The target is a bacterial PIN domain-containing protein.

Target sequence: MAYLFDTNIIIYYFNGLTDDERIHAILADSFNISIITKIEFLGWSEFAADPRQHEQARAFISNAKVFGLSDEIAEKTIALRQQYKTKTPDAIIAATALVHGLSVATNNTDDFKRLGVETFAVAVKQKPE

Starting binder sequence: SKEERQAEIEELERELRATLEDKKLKEAIARSPNPPKPKRERHNYLMEIVYEINKLKKQNAED

Backbone model:
Amino acid sequence: MAYLFDTNIIIYYFNGLTDDERIHAILADSFNISIITKIEFLGWSEFAADPRQHEQARAFISNAKVFGLSDEIAEKTIALRQQYKTKTPDAIIAATALVHGLSVATNNTDDFKRLGVETFAVAVKQKPE
Amino acid sequence: SKEERQAEIEELERELRATLEDKKLKEAIARSPNPPKPKRERHNYLMEIVYEINKLKKQNAED
């Protein structure tokens, strides 16, 4: 099964905060992300203040296969938002996974299961507030 | 070449698998009174292997 990685998982993995070493194996198998994940990850304002970390983040993400916002994905995103109470970034990730037959690797499996997406649970070390 | 990159990918995949399987032994050692503190260093090591695998796979896809 090929995986599309949720933005949170990319952030936690890059920062050494995933609590499931299986993440290394599935990233090594295929590294797929939505364009929204690339935007959200690399758009963090603190990277402007830390050029070395920003360079490392760009190198890390440069090896990903990035799925763009095709018309088909956009239409699916619209439909998901009309049918479910969901944030646009999650809807884009879910739509991308549905259109391309991918499972979503995430720490928030219930959020994506509600949108009709197969999921792979990845535990993280930090507790939510 | 593609063949050379594929051989390197397979070598790195073997190293990744061997490193992940060694975790069971290190968890047993970690229950000792004074375990080593490998987690961040281990994560960084594994991440470097994954990075190189992904880099080589992307180069193969572009060729």

Nothing here rests on binding measurements; every structure and outcome is predicted.

## Variant 1: V50I

Binder V50, in helix 3, sits against target H24, L27 and A28. Where V50I is made, predicted affinity slips, so the starting design remains the incumbent. I50 reaches the same residues, but contacts shift elsewhere: binder L20, H43 and N54 each lose one, while M47 and K55 each gain one. The extra methyl group probably nudges a closely seated helix.

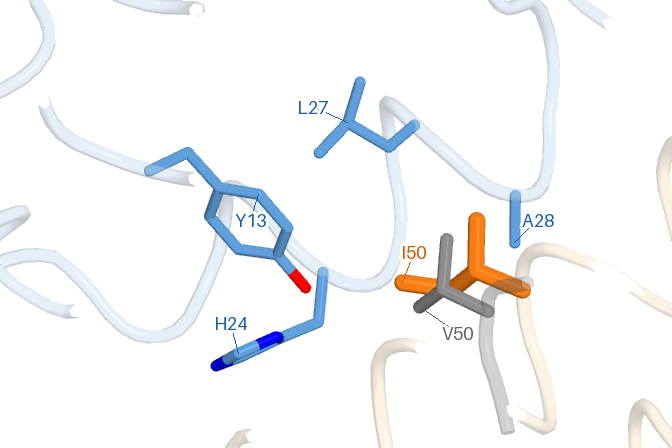
V50I beside target Y13, H24, L27 and A28, with the old side chain gray, the new one orange and target residues blue. The close-ups each come from a single predicted structure, whose polar contacts are dashed; the text counts only contacts that most of the models share.

## Variant 2: L20D/L46I

Binder L20 touches target E21 and H24, and binder L46 also meets H24. Introducing L20D/L46I sharply lowers predicted affinity, and no reliable bound arrangement emerges. An aspartate near E21 could be repelled, though the changed branching at position 46 may also contribute.

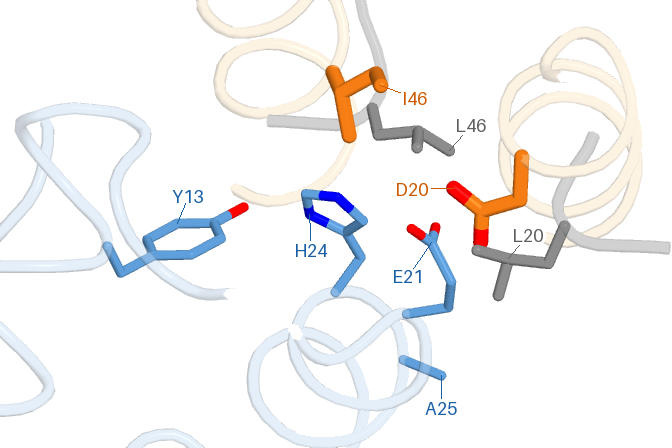
L20D/L46I with target Y13, E21, H24 and A25.

## Variant 3: P35A/M47F

Binder P35 has no lasting target contact, while M47 leans on target Y13. In predicted binding, P35A/M47F against the incumbent goes to the variant, and both edits carry forward. F47 reaches target Y13, F14 and F60, and binder K58 gains a hydrogen bond to the target's A64 backbone. A35 stays out of contact. A ring filling this aromatic patch is the likeliest explanation, although neither edit is tested alone.

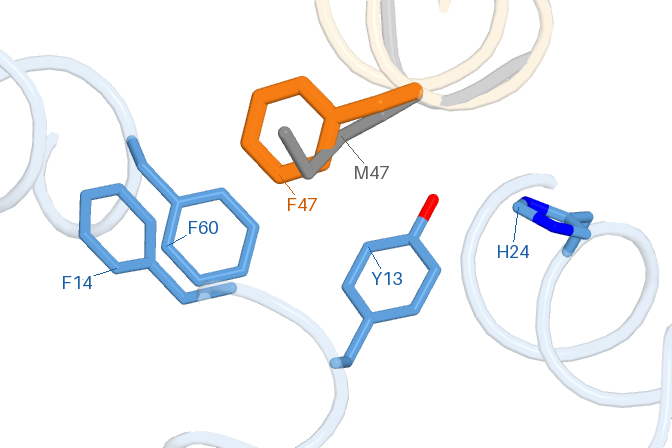
M47F among target Y13, F14, H24 and F60.

## Variant 4: E8R/N54T

Binder E8 lies outside the interface; N54 hydrogen-bonds to the target's L27 backbone and touches its F31 and N63. From the predictions, it seems that E8R/N54T binds more strongly than the incumbent, which it replaces. T54 keeps both packing partners and trades the L27 hydrogen bond for one to N63. Threonine's methyl and hydroxyl may suit this mixed surface, but R8, despite making no steady contact, could act through charge or helix stability.

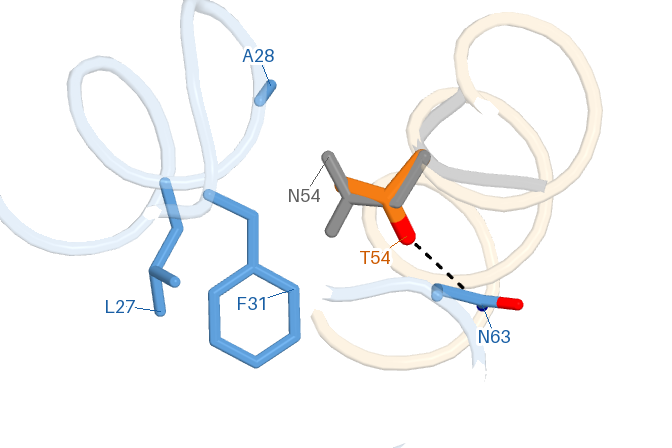
N54T with target L27, A28, F31 and N63.

## Variant 5: K57S/K58A

Binder K57 hydrogen-bonds to the target backbone at A28 and D29. Its neighbor K58 does so at S62 and A64 and lies against target N63. Judged against the incumbent, the predicted hold of K57S/K58A is far looser. The binder finds no convincing placement, plausibly because short side chains cannot reach the backbone carbonyls that the lysines do.

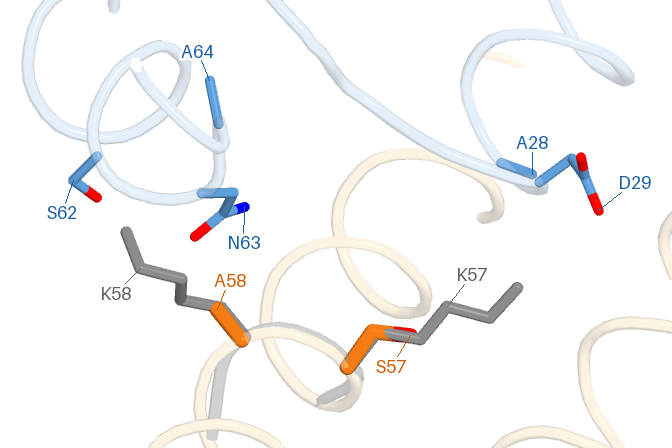
K57S/K58A overlaid on the earlier design's pose, with target A28, D29, S62, N63 and A64.

## Variant 6: I53W

Binder I53 rests on target A28. With I53W, binding is expected to decrease greatly relative to the incumbent. The bound geometry becomes uncertain; an indole is probably too bulky where two helices approach so closely.

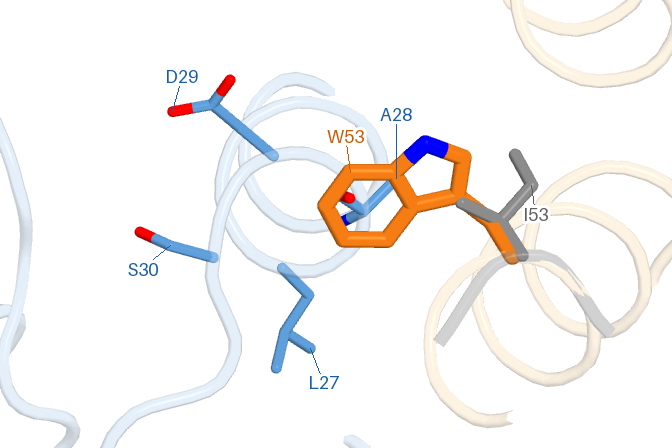
I53W overlaid on the earlier design's pose, with target L27, A28, D29 and S30.

## Variant 7: R42N/K58H

Binder R42 forms a salt bridge with target E21, while K58 bonds to the target backbone on either side of N63. Where R42N/K58H is made, predicted affinity falls steeply. N42 leaves the interface, H58 retains only the N63 contact, and binder L20 loses E21. Giving up polar anchors at both ends of the site likely explains the drop.

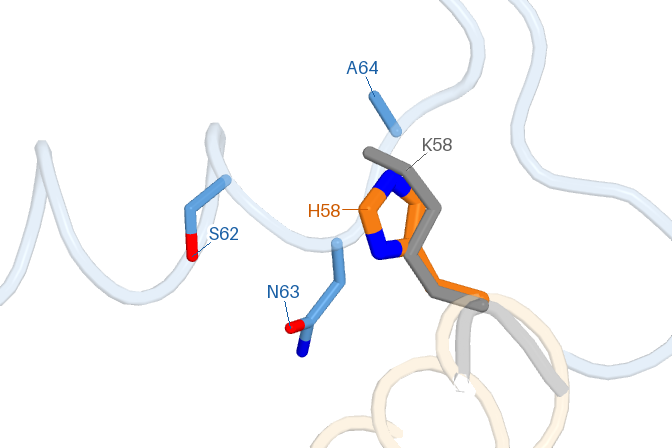
K58H beside target S62, N63 and A64.

## Variant 8: R40K/K57E

Both binder residues hydrogen-bond to the target backbone, R40 at N15 and K57 at A28 and D29. Introducing R40K/K57E greatly lowers computed affinity and leaves no trustworthy complex. Glutamate cannot donate those bonds and may repel target D29, while lysine may lack the reach of R40.

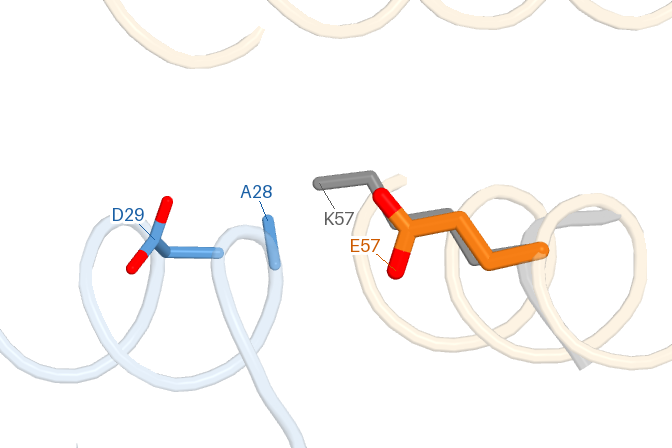
K57E overlaid on the earlier design's pose, with target A28 and D29.

## Variant 9: V50I/K58R

Binder V50 nestles among target H24, L27 and A28, and K58 engages target S62 through A64. Comparing V50I/K58R with the incumbent gives the incumbent a large predicted advantage. I50 loses L27, and R58 touches target N63 and K65 without the backbone bonds. Binder L16 and R42 also lose packing. V50I was already unfavorable in the starting design, and the missing bonds may compound it.

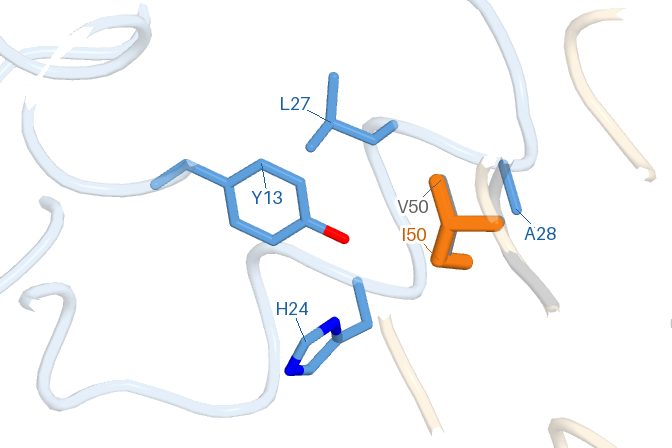
V50I with target Y13, H24, L27 and A28.

## Variant 10: L16S

Binder L16 reaches from helix 1 to target H24. The L16S variant seems, as modelled, to bind much less strongly than the incumbent. Serine makes no lasting target contact, which suggests that leucine's nonpolar bulk matters, either for covering H24 or for bracing the binder's helices.

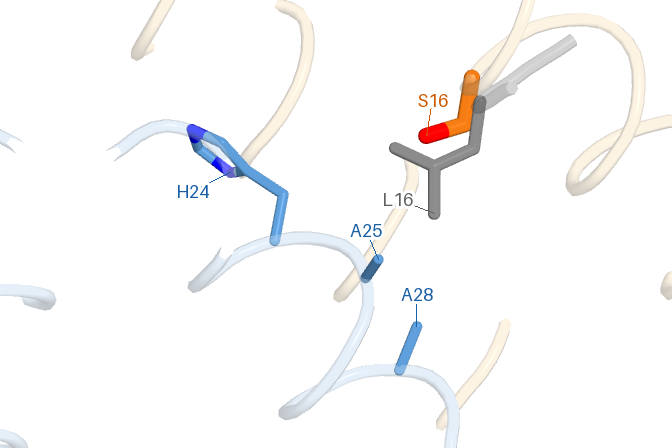
L16S near target H24, A25 and A28.

## Variant 11: Y51F

Binder Y51 lies against target A59, F60 and N63, and its backbone hydrogen-bonds to N63. Judged against the incumbent, the predicted hold of Y51F is about as firm, and tyrosine stays. F51 loses the N63 packing but keeps everything else, so the hydroxyl appears dispensable.

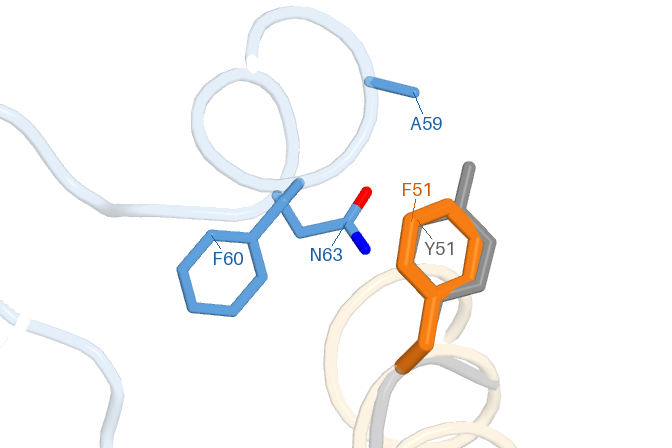
Y51F against target A59, F60 and N63.

## Variant 12: R40S

Binder R40 donates a hydrogen bond to the target's N15 backbone. Once R40S is in place, binding is expected to decrease relative to the incumbent. S40 has no steady partner on the target. The cost may come from losing arginine's reach, its charge or its support for the helix.

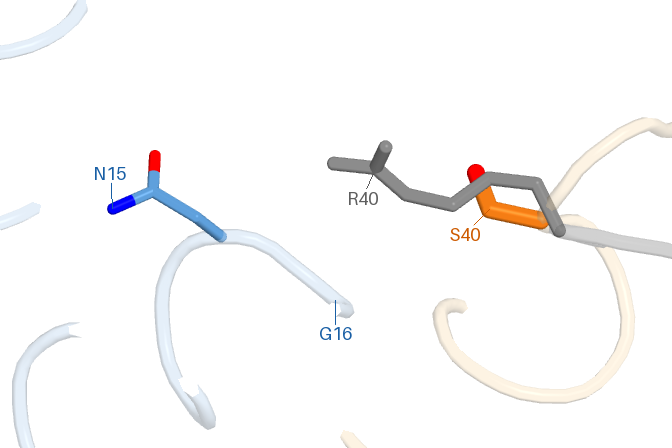
R40S near target N15 and G16.

## Variant 13: H43Q

Binder H43 fits among target Y13, G16 and H24 and hydrogen-bonds to the Y13 backbone. Where H43Q is made, predicted affinity plunges, and the binder has no well-defined position. Glutamine can also donate a hydrogen bond, so the flat ring's shape probably matters too.

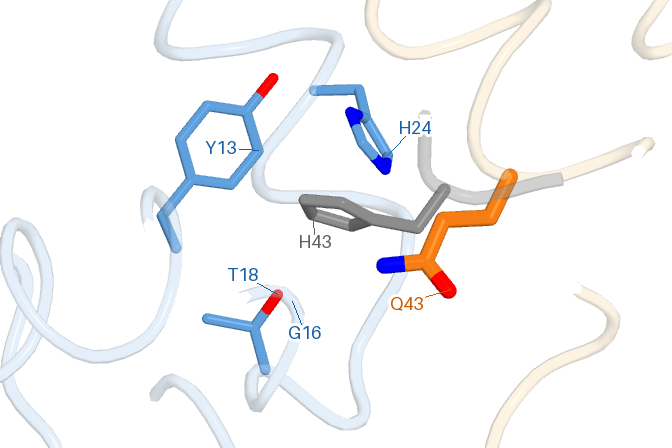
H43Q overlaid on the earlier design's pose, with target Y13, G16, T18 and H24.

## Variant 14: H43L/V50N

Binder H43 and V50 both touch target H24, the first also bonding to target Y13 and the second meeting target L27 and A28. Introducing H43L/V50N severely lowers predicted affinity, with no dependable docking. Leucine cannot supply the side-chain hydrogen bond, and asparagine likely puts an unsatisfied amide on a largely nonpolar patch.

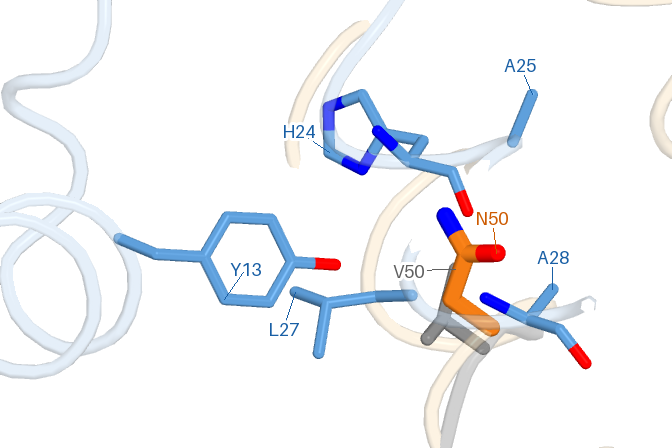
V50N overlaid on the earlier design's pose, with target Y13, H24, A25, L27 and A28.

## Variant 15: P38L

Binder P38, early in helix 3, makes no steady target contact. For P38L against the incumbent, the predicted advantage goes to the variant, and the edit is kept. L38 also stays off the target, but binder K26 gains a salt bridge with target E21, while R40 loses its bond to target N15. The effect looks indirect: removing proline may steady the helix or reposition its neighbors.

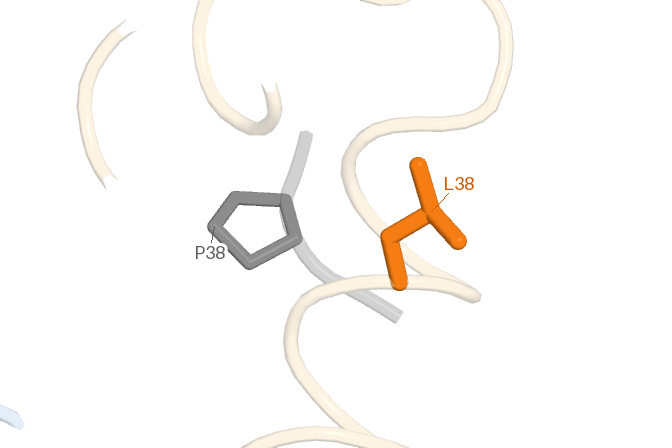
P38L with the old binder overlaid on the new pose and no target residue near enough to draw.

## Variant 16: R42L/L46A

Binder R42 pairs with target E21, and L46 covers target H24. It seems from the predictions that R42L/L46A binds less strongly than the incumbent. L42 only grazes E21, while A46 still meets H24. The lost salt bridge is a plausible cause, though the smaller side chain at 46 may share the blame.

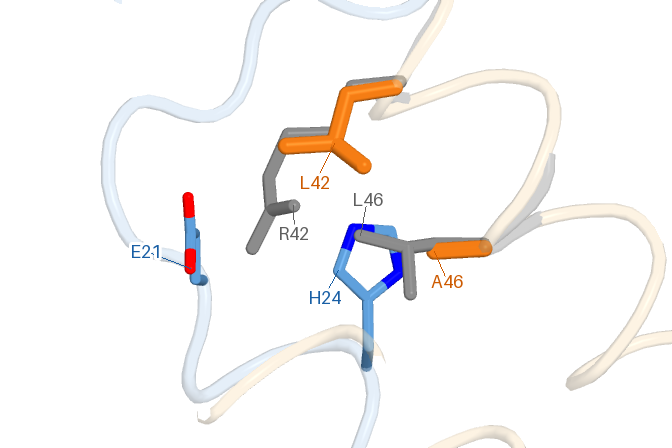
R42L/L46A with target E21 and H24.

## Variant 17: F47H/V50H

Binder F47 contacts target Y13, F14 and F60, and V50 contacts target H24, L27 and A28. Next to the incumbent, F47H/V50H has a far looser predicted hold, and its placement is unresolved. Histidine is probably too polar for these patches, and too large at position 50.

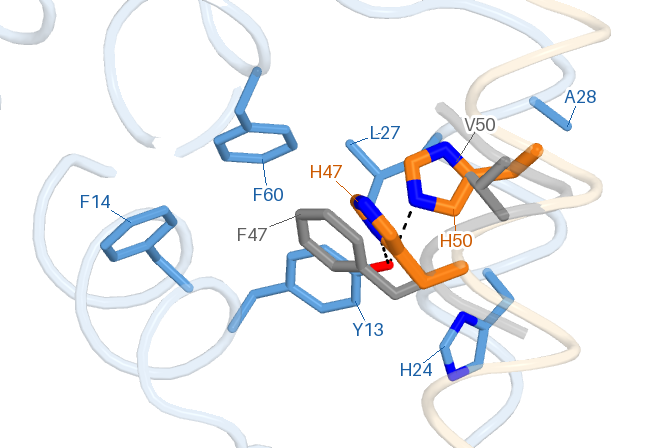
F47H/V50H with target Y13, F14, H24, L27, A28 and F60.

## Variant 18: L16H/K55F

Binder L16 touches target H24, while K55 just brushes target N63. With L16H/K55F, binding is expected to fall far below the incumbent's. Yet H16 meets target H24 and A25, and F55 settles against N63, so the contacts do not explain the result. A need for nonpolar bulk at position 16 would fit both this and L16S.

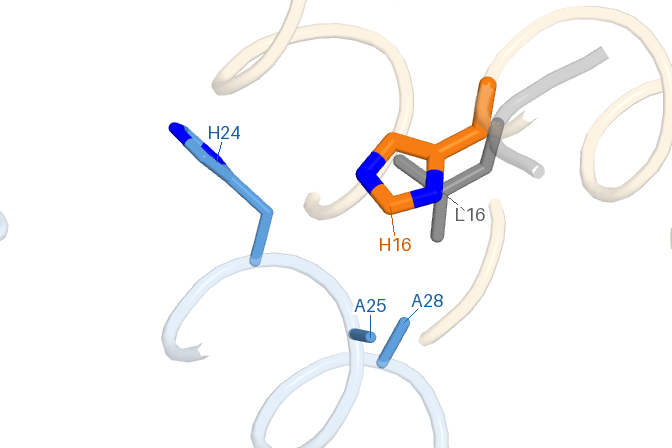
L16H near target H24, A25 and A28.

## Variant 19: T54D/K58Y

Binder T54 touches target L27, F31 and N63 and hydrogen-bonds to the last; K58 bonds to the target backbone at S62 and A64. Where T54D/K58Y is made, predicted affinity drops heavily, and no credible complex forms. Burying aspartate beside nonpolar residues and losing lysine's amino group could both be costly.

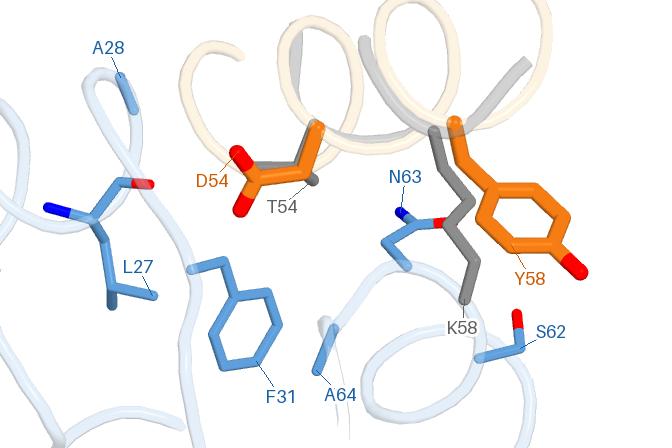
T54D/K58Y overlaid on the earlier design's pose, with target L27, A28, F31, S62, N63 and A64.

## The best design

The top-ranked design carries E8R/P35A/P38L/M47F/N54T. It is predicted to bind far better than the start, with a confidently modelled interface.

Final sequence: SKEERQARIEELERELRATLEDKKLKEAIARSPNAPKLKRERHNYLFEIVYEITKLKKQNAED

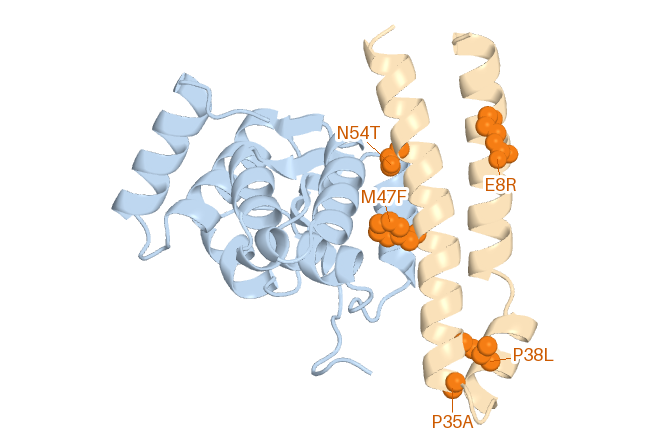
The final complex, with the target pale blue, the binder pale orange and side chains that differ from the start as orange spheres.

## What this target wants

The predictions favor an interface carried mainly by binder helix 3. Its center suits phenylalanine at 47 against target Y13, F14 and F60, either tyrosine or phenylalanine at 51, and modest aliphatic side chains, V50 and I53, beside target A28. Binder L16, L20 and L46 give target H24 a nonpolar surround, and H43 supplies both a ring and a hydrogen bond to the target backbone.

Around that center, the predictions favor binder T54 against target F31 and N63, lysines at 57 and 58 reaching backbone carbonyls, and positive charge from R42 and K26 facing target E21. Arginine is preferred to serine at binder position 40, and leucine to proline at 38.

They disfavor extra bulk at binder positions 50 and 53, polar replacements for the nonpolar contacts, and replacing H43. Acids at 20, 54 or 57 and substitutions of K58 also look risky, although each was tried only alongside another edit.